User: The target is an HTH marR-type domain-containing protein from Levilactobacillus: MGMEFAFKNGIRGFSQRLHEVIDQLDDTDLGLLQVLLDIAVNPDQEITFKAIGEQLAVTPKELDHILMRLEHFGLITWQADPVQVAK

The starting binder is a nanobody, numbered sequentially along its chain: QVQLQESGGGLVQPGGSLRLSCAASGSLGLILAMGWYRQAPGKQREQVATIDLGVDTDYADSVKGRFTISRDNAKNTVYLQMNSLKPEDTAVYYCNADVLRGGGRRYDSWGQGTQVTVSS

Here is the predicted structure of the unmutated complex.
Amino acid sequence: MGMEFAFKNGIRGFSQRLHEVIDQLDDTDLGLLQVLLDIAVNPDQEITFKAIGEQLAVTPKELDHILMRLEHFGLITWQADPVQVAK
Amino acid sequence: QVQLQESGGGLVQPGGSLRLSCAASGSLGLILAMGWYRQAPGKQREQVATIDLGVDTDYADSVKGRFTISRDNAKNTVYLQMNSLKPEDTAVYYCNADVLRGGGRRYDSWGQGTQVTVSS
Repeated sequence: MGMEFAFKNGIRGFSQRLHEVIDQLDDTDLGLLQVLLDIAVNPDQEITFKAIGEQLAVTPKELDHILMRLEHFGLITWQADPVQVAK
Repeated sequence: QVQLQESGGGLVQPGGSLRLSCAASGSLGLILAMGWYRQAPGKQREQVATIDLGVDTDYADSVKGRFTISRDNAKNTVYLQMNSLKPEDTAVYYCNADVLRGGGRRYDSWGQGTQVTVSS
């Protein structure tokens, strides 16, 4: 399953918001944020739940939950792509 | 743990240029900022240049206009382009990363340093 994401209000807005919620984020939240930052600078790289989940050692359900947390905190926006993304 | 590897130091003539590189590797935490510090013999370590996630930079007054920090986020690598080098720039240059861990915990990671010598 593929996905699209963006840092809310650009990288500067993301950085400002991050400092506001910094104490509420756990290591897994931060791990996902680092992965998303790495992806943002490699636009040729397809992103899938499977690839991200394997890198973070989390299940698809856990990954969905983390993405929802990060969106709730106002750090990112995201949505799942249709399942026809690369096999 | 975040690990830092510097490269690019050396011996150069006054007025010359060098480009330092610092690559971050390892898995735990989010790198909030990276930067360069330097220490000359008998002196305190001083900030040279830093760059954060928002790409905001900060420079020591003594290097403004001569040094440029940049970041390649794809590789978690920072560069320090040093132009118009002076003998006073002679020092060991250290890379630093400000790393965030869960619960708001933060730590600095440091490289081993690379020697820059500006001499005739």

Advisor: All structures and binding outcomes here are computed predictions, not measurements.

User: Would Gly29→Val in CDR1 with Leu53→Val in CDR2 compromise the binder's hold?

Advisor: Unlikely; the predicted hold tightens. Gly29 only grazes target Gln34, while Val29 also brushes target Leu30 and Gly31. Leu53 lies loosely against target Ile11, Phe14, Ser15, Leu18 and Leu37, whereas Val53 settles on Leu37. Binder Leu28 also gains packing against target Asp27. Neither edit can be credited alone, and both enter the baseline.

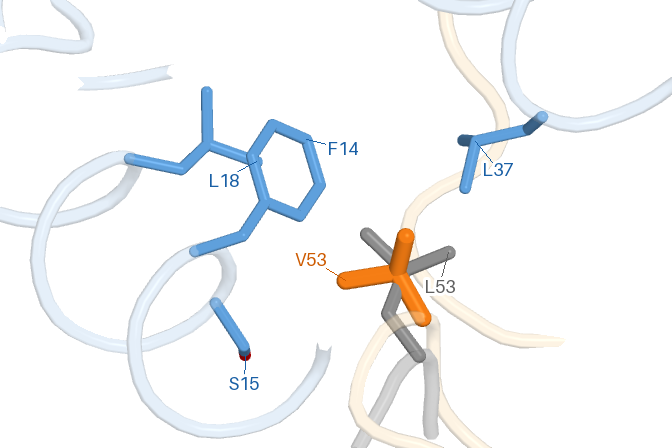
Leu53→Val, with the old side chain gray, the new one orange, and target Phe14, Ser15, Leu18 and Leu37 blue. These views use one predicted model apiece and draw its polar contacts as dashes; the text goes by what most predictions agree on, which may be fewer bonds.

User: Does Ile31→Leu in CDR1 with Gly102→Asn in CDR3 leave affinity intact?

Advisor: No, predicted affinity drops sharply. The original residues make backbone hydrogen bonds to target Gln34 and Asp27, respectively. This variant cannot be placed reliably, so contacts cannot explain the loss. The baseline stays.

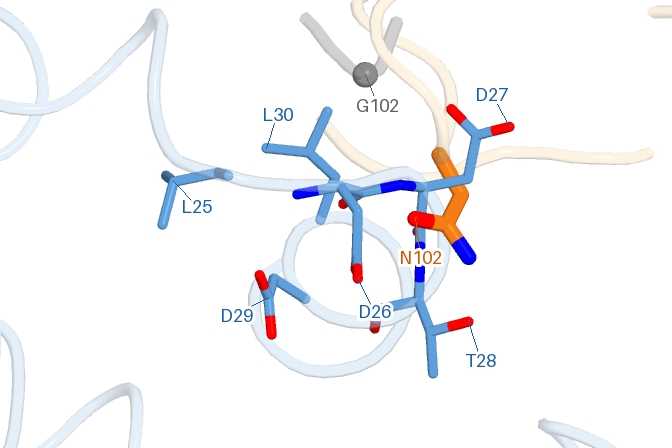
Gly102→Asn overlaid on the baseline pose, near target Leu25, Asp26 and Asp27.

User: After Leu32→Tyr in CDR1, does binding go down?

Advisor: Yes, predicted binding goes down, so Leu32 stays. Leucine skims target Leu18 and Ile22, while tyrosine presses on Leu18. Binder Leu28 also moves from target Asp27 to Leu56, suggesting that the bulky ring displaces the loop.

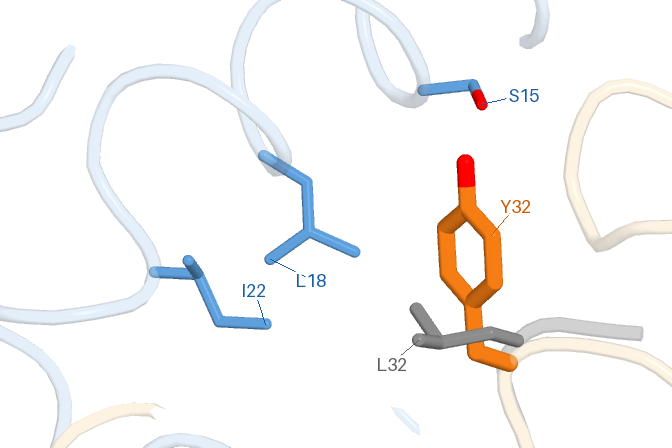
Leu32→Tyr beside target Ser15, Leu18 and Ile22.

User: Would Ile31→Tyr with Asp56→Tyr in CDR2 loosen the hold?

Advisor: Unlikely; the modelled hold tightens, and both edits join the baseline. Tyr31 keeps the backbone hydrogen bond to target Gln34. Position 56 trades a salt bridge with target Arg12 for a hydrogen bond to that residue's backbone and packing on target Ile11. Binder Val55 also meets Ile11, although Val53 eases off target Leu37. Covering the nonpolar Ile11 may outweigh the lost charge pair, but neither edit is tested alone.

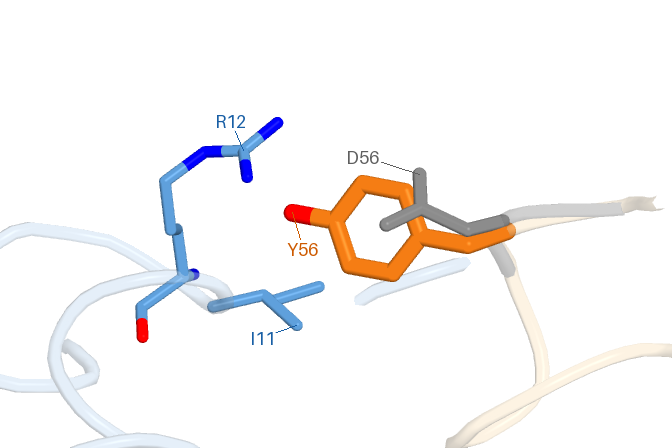
Asp56→Tyr near target Ile11 and Arg12, with the old binder overlaid on the new pose.

User: Does Leu32→Asp leave affinity intact?

Advisor: No, computed affinity falls steeply, and the edit is dropped. Leucine's light touch on target Leu18 gives way to a hydrogen bond with target His19. Binder Arg105 gains a salt bridge to target Asp27, but binder Leu100 loses its packing on target Leu30. A charge beside this nonpolar surface may cost more than the polar contacts return.

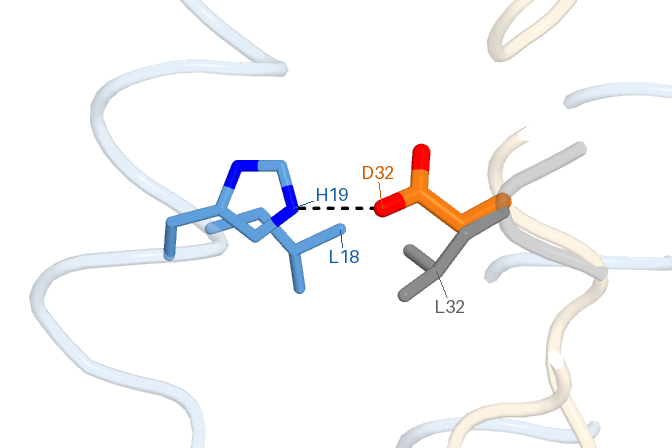
Leu32→Asp beside target Leu18 and His19.

User: After Leu30→Gln in the binder's CDR1, does binding weaken?

Advisor: Yes, predicted binding weakens greatly, so the leucine stays. It nestles among target Leu18, Leu30, Leu33 and Gln34, whereas the variant has no dependable pose. A polar amide probably suits this leucine-rich patch poorly.

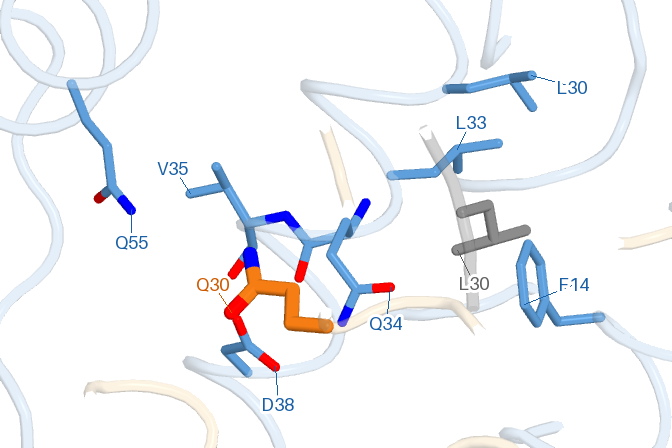
Binder Leu30→Gln overlaid on the baseline pose, near target Phe14, Leu30, Leu33 and Gln34.

User: Would Val53→Leu, restoring the starting residue, compromise the hold?

Advisor: Unlikely; the hold is predicted to tighten, and Leu53 enters the baseline. Valine only just reaches target Ile11 and Leu37, while leucine packs against both, plus Phe14 and Ser15. Its extra length appears to fill this largely nonpolar space. The earlier gain may therefore owe more to Val29, though the surroundings have since changed.

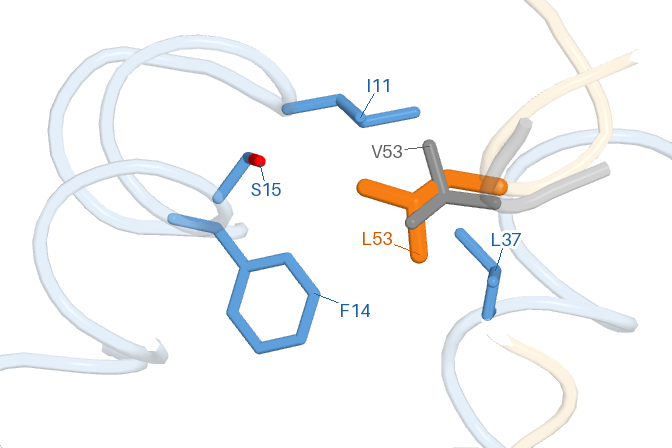
Val53→Leu among target Ile11, Phe14, Ser15 and Leu37.

User: Does Arg101→Ile in CDR3 leave affinity intact?

Advisor: Yes, expected affinity is about the same. Arginine's salt bridge with target Asp27 gives way to glancing contact with target Asp27 and Leu30. The bridge seems to add little, perhaps because water competes for both charges. The baseline keeps Arg101.

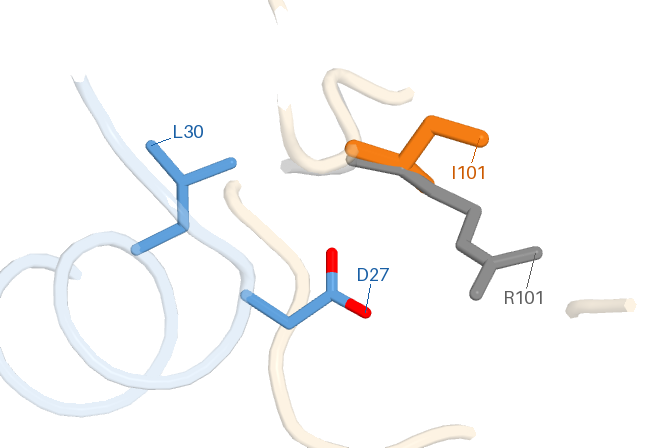
Arg101→Ile beside target Asp27 and Leu30.

User: After binder Leu30→Tyr with Gly103→His in CDR3, does binding go down?

Advisor: Yes, modelled binding goes far down, and neither edit is kept. Tyr30 retains leucine's partners and adds target Phe14 and Leu37. His103 preserves the main-chain hydrogen bond with target Leu25 and leans on target Asp26. However, binder Leu53 loses Phe14 and Leu37, and Tyr56 loses its hydrogen bond to target Arg12. The larger ring at 30 may crowd CDR2 away.

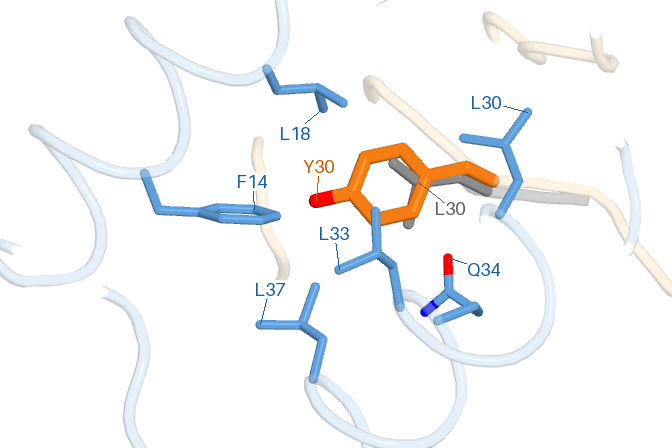
Binder Leu30→Tyr among target Phe14, Leu18, Leu30, Leu33, Gln34 and Leu37.

User: Would Leu53→Arg with Val55→Phe, both in CDR2, weaken the hold?

Advisor: Yes, the predicted hold weakens severely, so the baseline stands. Leu53 sits against target Ile11, Phe14, Ser15 and Leu37, and Val55 against Ile11. The variant finds no convincing placement; charge, bulk or both may be too much for this patch.

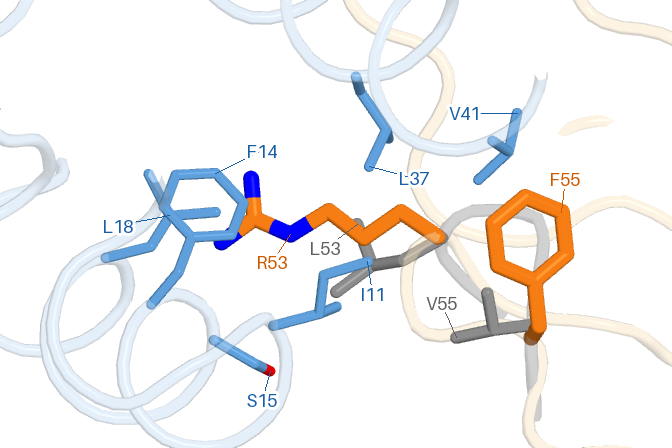
Leu53→Arg and Val55→Phe overlaid on the baseline pose, near target Ile11, Phe14, Leu37 and Val41.

User: Do Leu100→Val and Gly104→Asp in CDR3 preserve affinity?

Advisor: No, predicted affinity drops, and both are set aside. Val100 still rests on target Ile22 and Leu30, and Asp104 packs against target Ile22 and Asp23, which glycine only skims. Binder Leu53 loses its packing on target Leu37. The shorter side chain at 100, or repulsion between the aspartates, could be responsible.

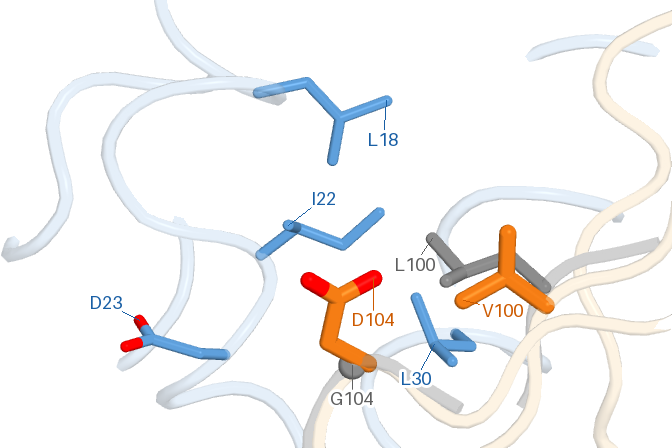
Leu100→Val and Gly104→Asp near target Leu18, Ile22, Asp23 and Leu30.

User: After Gly102→Arg and Gly104→Lys, does binding fall?

Advisor: Yes, computed binding falls a long way, so both glycines stay. Gly102 makes a backbone hydrogen bond to target Asp27, and Gly104 grazes target Ile22 and Asp23. Positive charges might seem suited to this acidic stretch, yet no trustworthy pose emerges. The loop may need glycine's small size or flexibility.

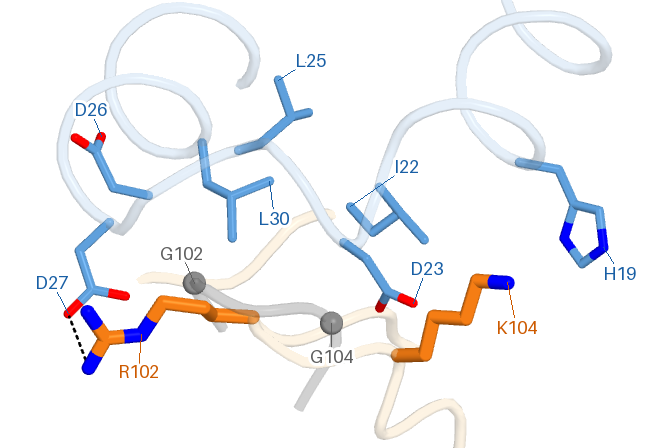
Gly102→Arg and Gly104→Lys near target Ile22, Asp23, Asp26 and Asp27.

User: Would Leu28→Val in CDR1 with Tyr56→Phe compromise the hold?

Advisor: Yes, the modelled hold suffers badly, and the baseline is unchanged. Leu28 rests on target Asp27, but Val28 finds no lasting partner. Phe56 still packs against target Ile11 and Arg12 but lacks the hydroxyl for the hydrogen bond. Binder Leu30 and Tyr31 lose packing on target Gln34, and the former also on target Leu18. Either edit could contribute.

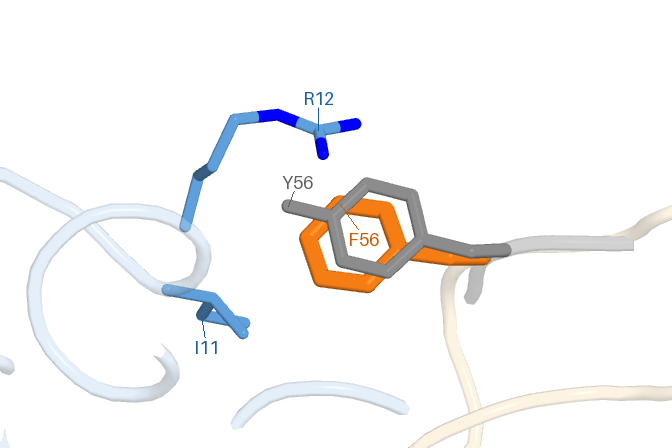
Tyr56→Phe beside target Ile11 and Arg12.

User: Does Val55→Ile with Gly104→Ser leave affinity intact?

Advisor: No, expected affinity drops, so neither is kept. Ile55 retains target Ile11 and adds Val41. Where glycine makes only light contact, Ser104 packs against target Ile22 and hydrogen-bonds to the backbone of Ile22 and Asp23. Binder Arg105 also gains a salt bridge to target Asp27. These added contacts do not explain the decline.

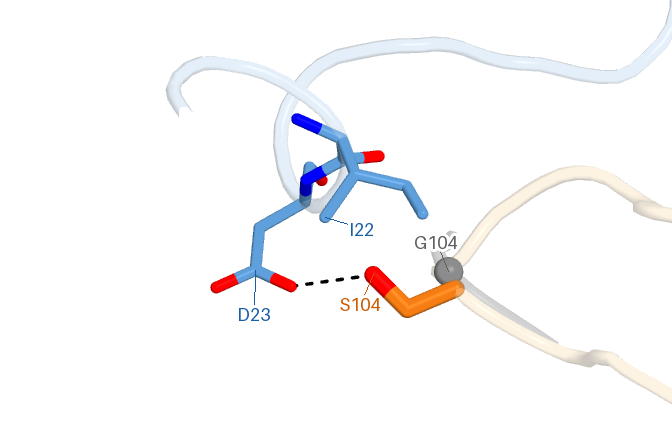
Gly104→Ser beside target Ile22 and Asp23.

User: After binder Leu30→His and Gly103→Pro, does binding go down?

Advisor: Yes, predicted binding plunges, with no reliable pose, and the baseline remains. Histidine brings polarity to the patch around target Leu18, Leu30 and Leu33. Proline stiffens the backbone and lacks an amide hydrogen, which could disrupt the bond Gly103 makes with target Leu25. Their effects cannot be separated.

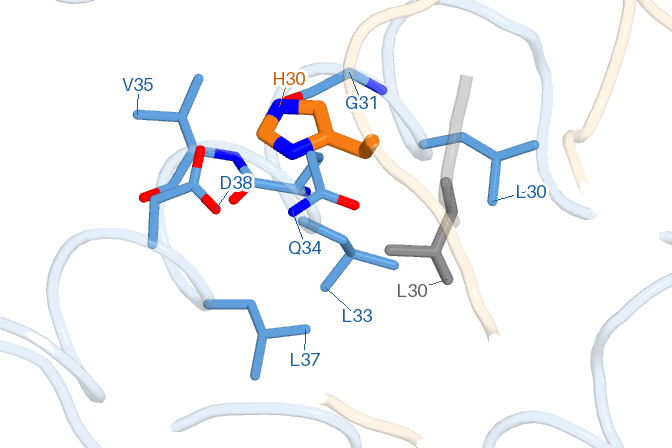
Binder Leu30→His overlaid on the baseline pose, near target Leu30, Leu33, Gln34 and Leu37.

User: Would Leu32→Pro with Leu53→Ile loosen the hold?

Advisor: Yes, the computed hold is much weaker, so both leucines stay. Leu32 brushes target Leu18, and Leu53 fits against target Ile11, Phe14, Ser15 and Leu37. The variant's placement is uncertain; proline may distort CDR1, or isoleucine's branch near the backbone may fit poorly.

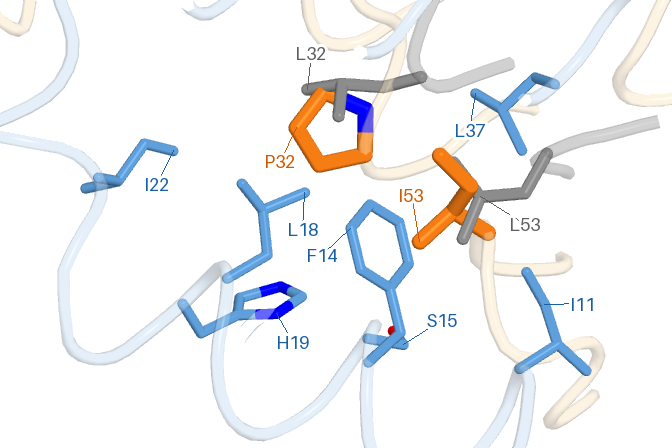
Leu53→Ile and Leu32→Pro near target Ile11, Phe14, Leu18 and Leu37.

User: Does Tyr31→Asp with Gly103→Ala preserve affinity?

Advisor: No, predicted affinity drops heavily, and neither is adopted. Tyr31 packs against target Gln34 and makes a backbone hydrogen bond to it, while Gly103 pairs with target Leu25's backbone. The variant has no credible pose. Losing the ring, adding charge near an acidic surface or restricting CDR3 could each matter.

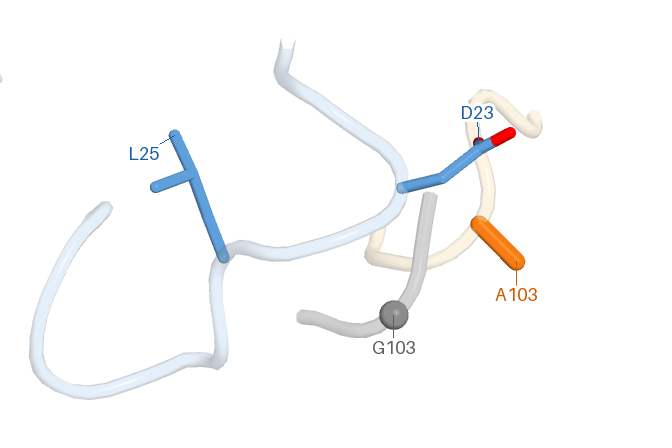
Gly103→Ala overlaid on the baseline pose, near target Asp23 and Leu25.

User: Which design comes out best, and what does this target want?

Advisor: The best carries Gly29→Val, Ile31→Tyr and Asp56→Tyr, with Leu53 restored. It is predicted to bind far better than the start, with moderate confidence in its interface: QVQLQESGGGLVQPGGSLRLSCAASGSLVLYLAMGWYRQAPGKQREQVATIDLGVYTDYADSVKGRFTISRDNAKNTVYLQMNSLKPEDTAVYYCNADVLRGGGRRYDSWGQGTQVTVSS

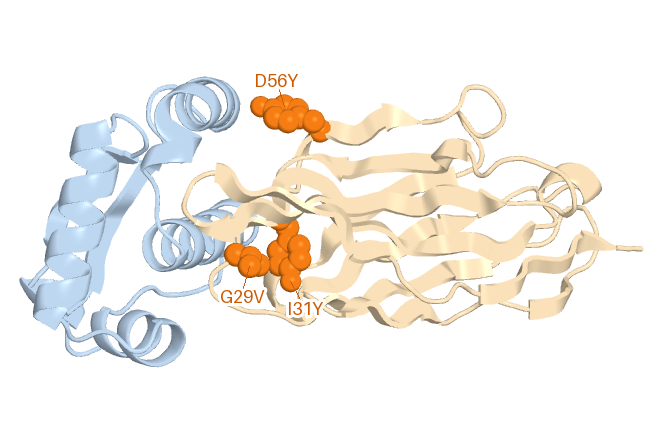
The final complex, with the target pale blue, the binder pale orange and side chains that differ from the start as orange spheres.

The predictions favor well-fitted nonpolar side chains against the target's helices: binder Leu30 on target Leu18, Leu30, Leu33 and Gln34, binder Leu53 on target Ile11, Phe14, Ser15 and Leu37, and binder Leu100 on target Ile22 and Leu30. Binder Val55 and Tyr56 cover target Ile11, and binder Leu28 rests on target Asp27. Tyrosines at 31 and 56 combine packing with hydrogen bonds to target Gln34 and Arg12.

In CDR3, they favor glycines at 102 to 104, with backbone bonds to target Asp27 and Leu25, although that evidence comes from paired edits. Arg101's salt bridge appears dispensable. They disfavor polar or bulky replacements at binder positions 30 and 32, and probably shorter or charged ones at 53. Extra contacts alone do not ensure better predicted binding, especially when existing packing is lost.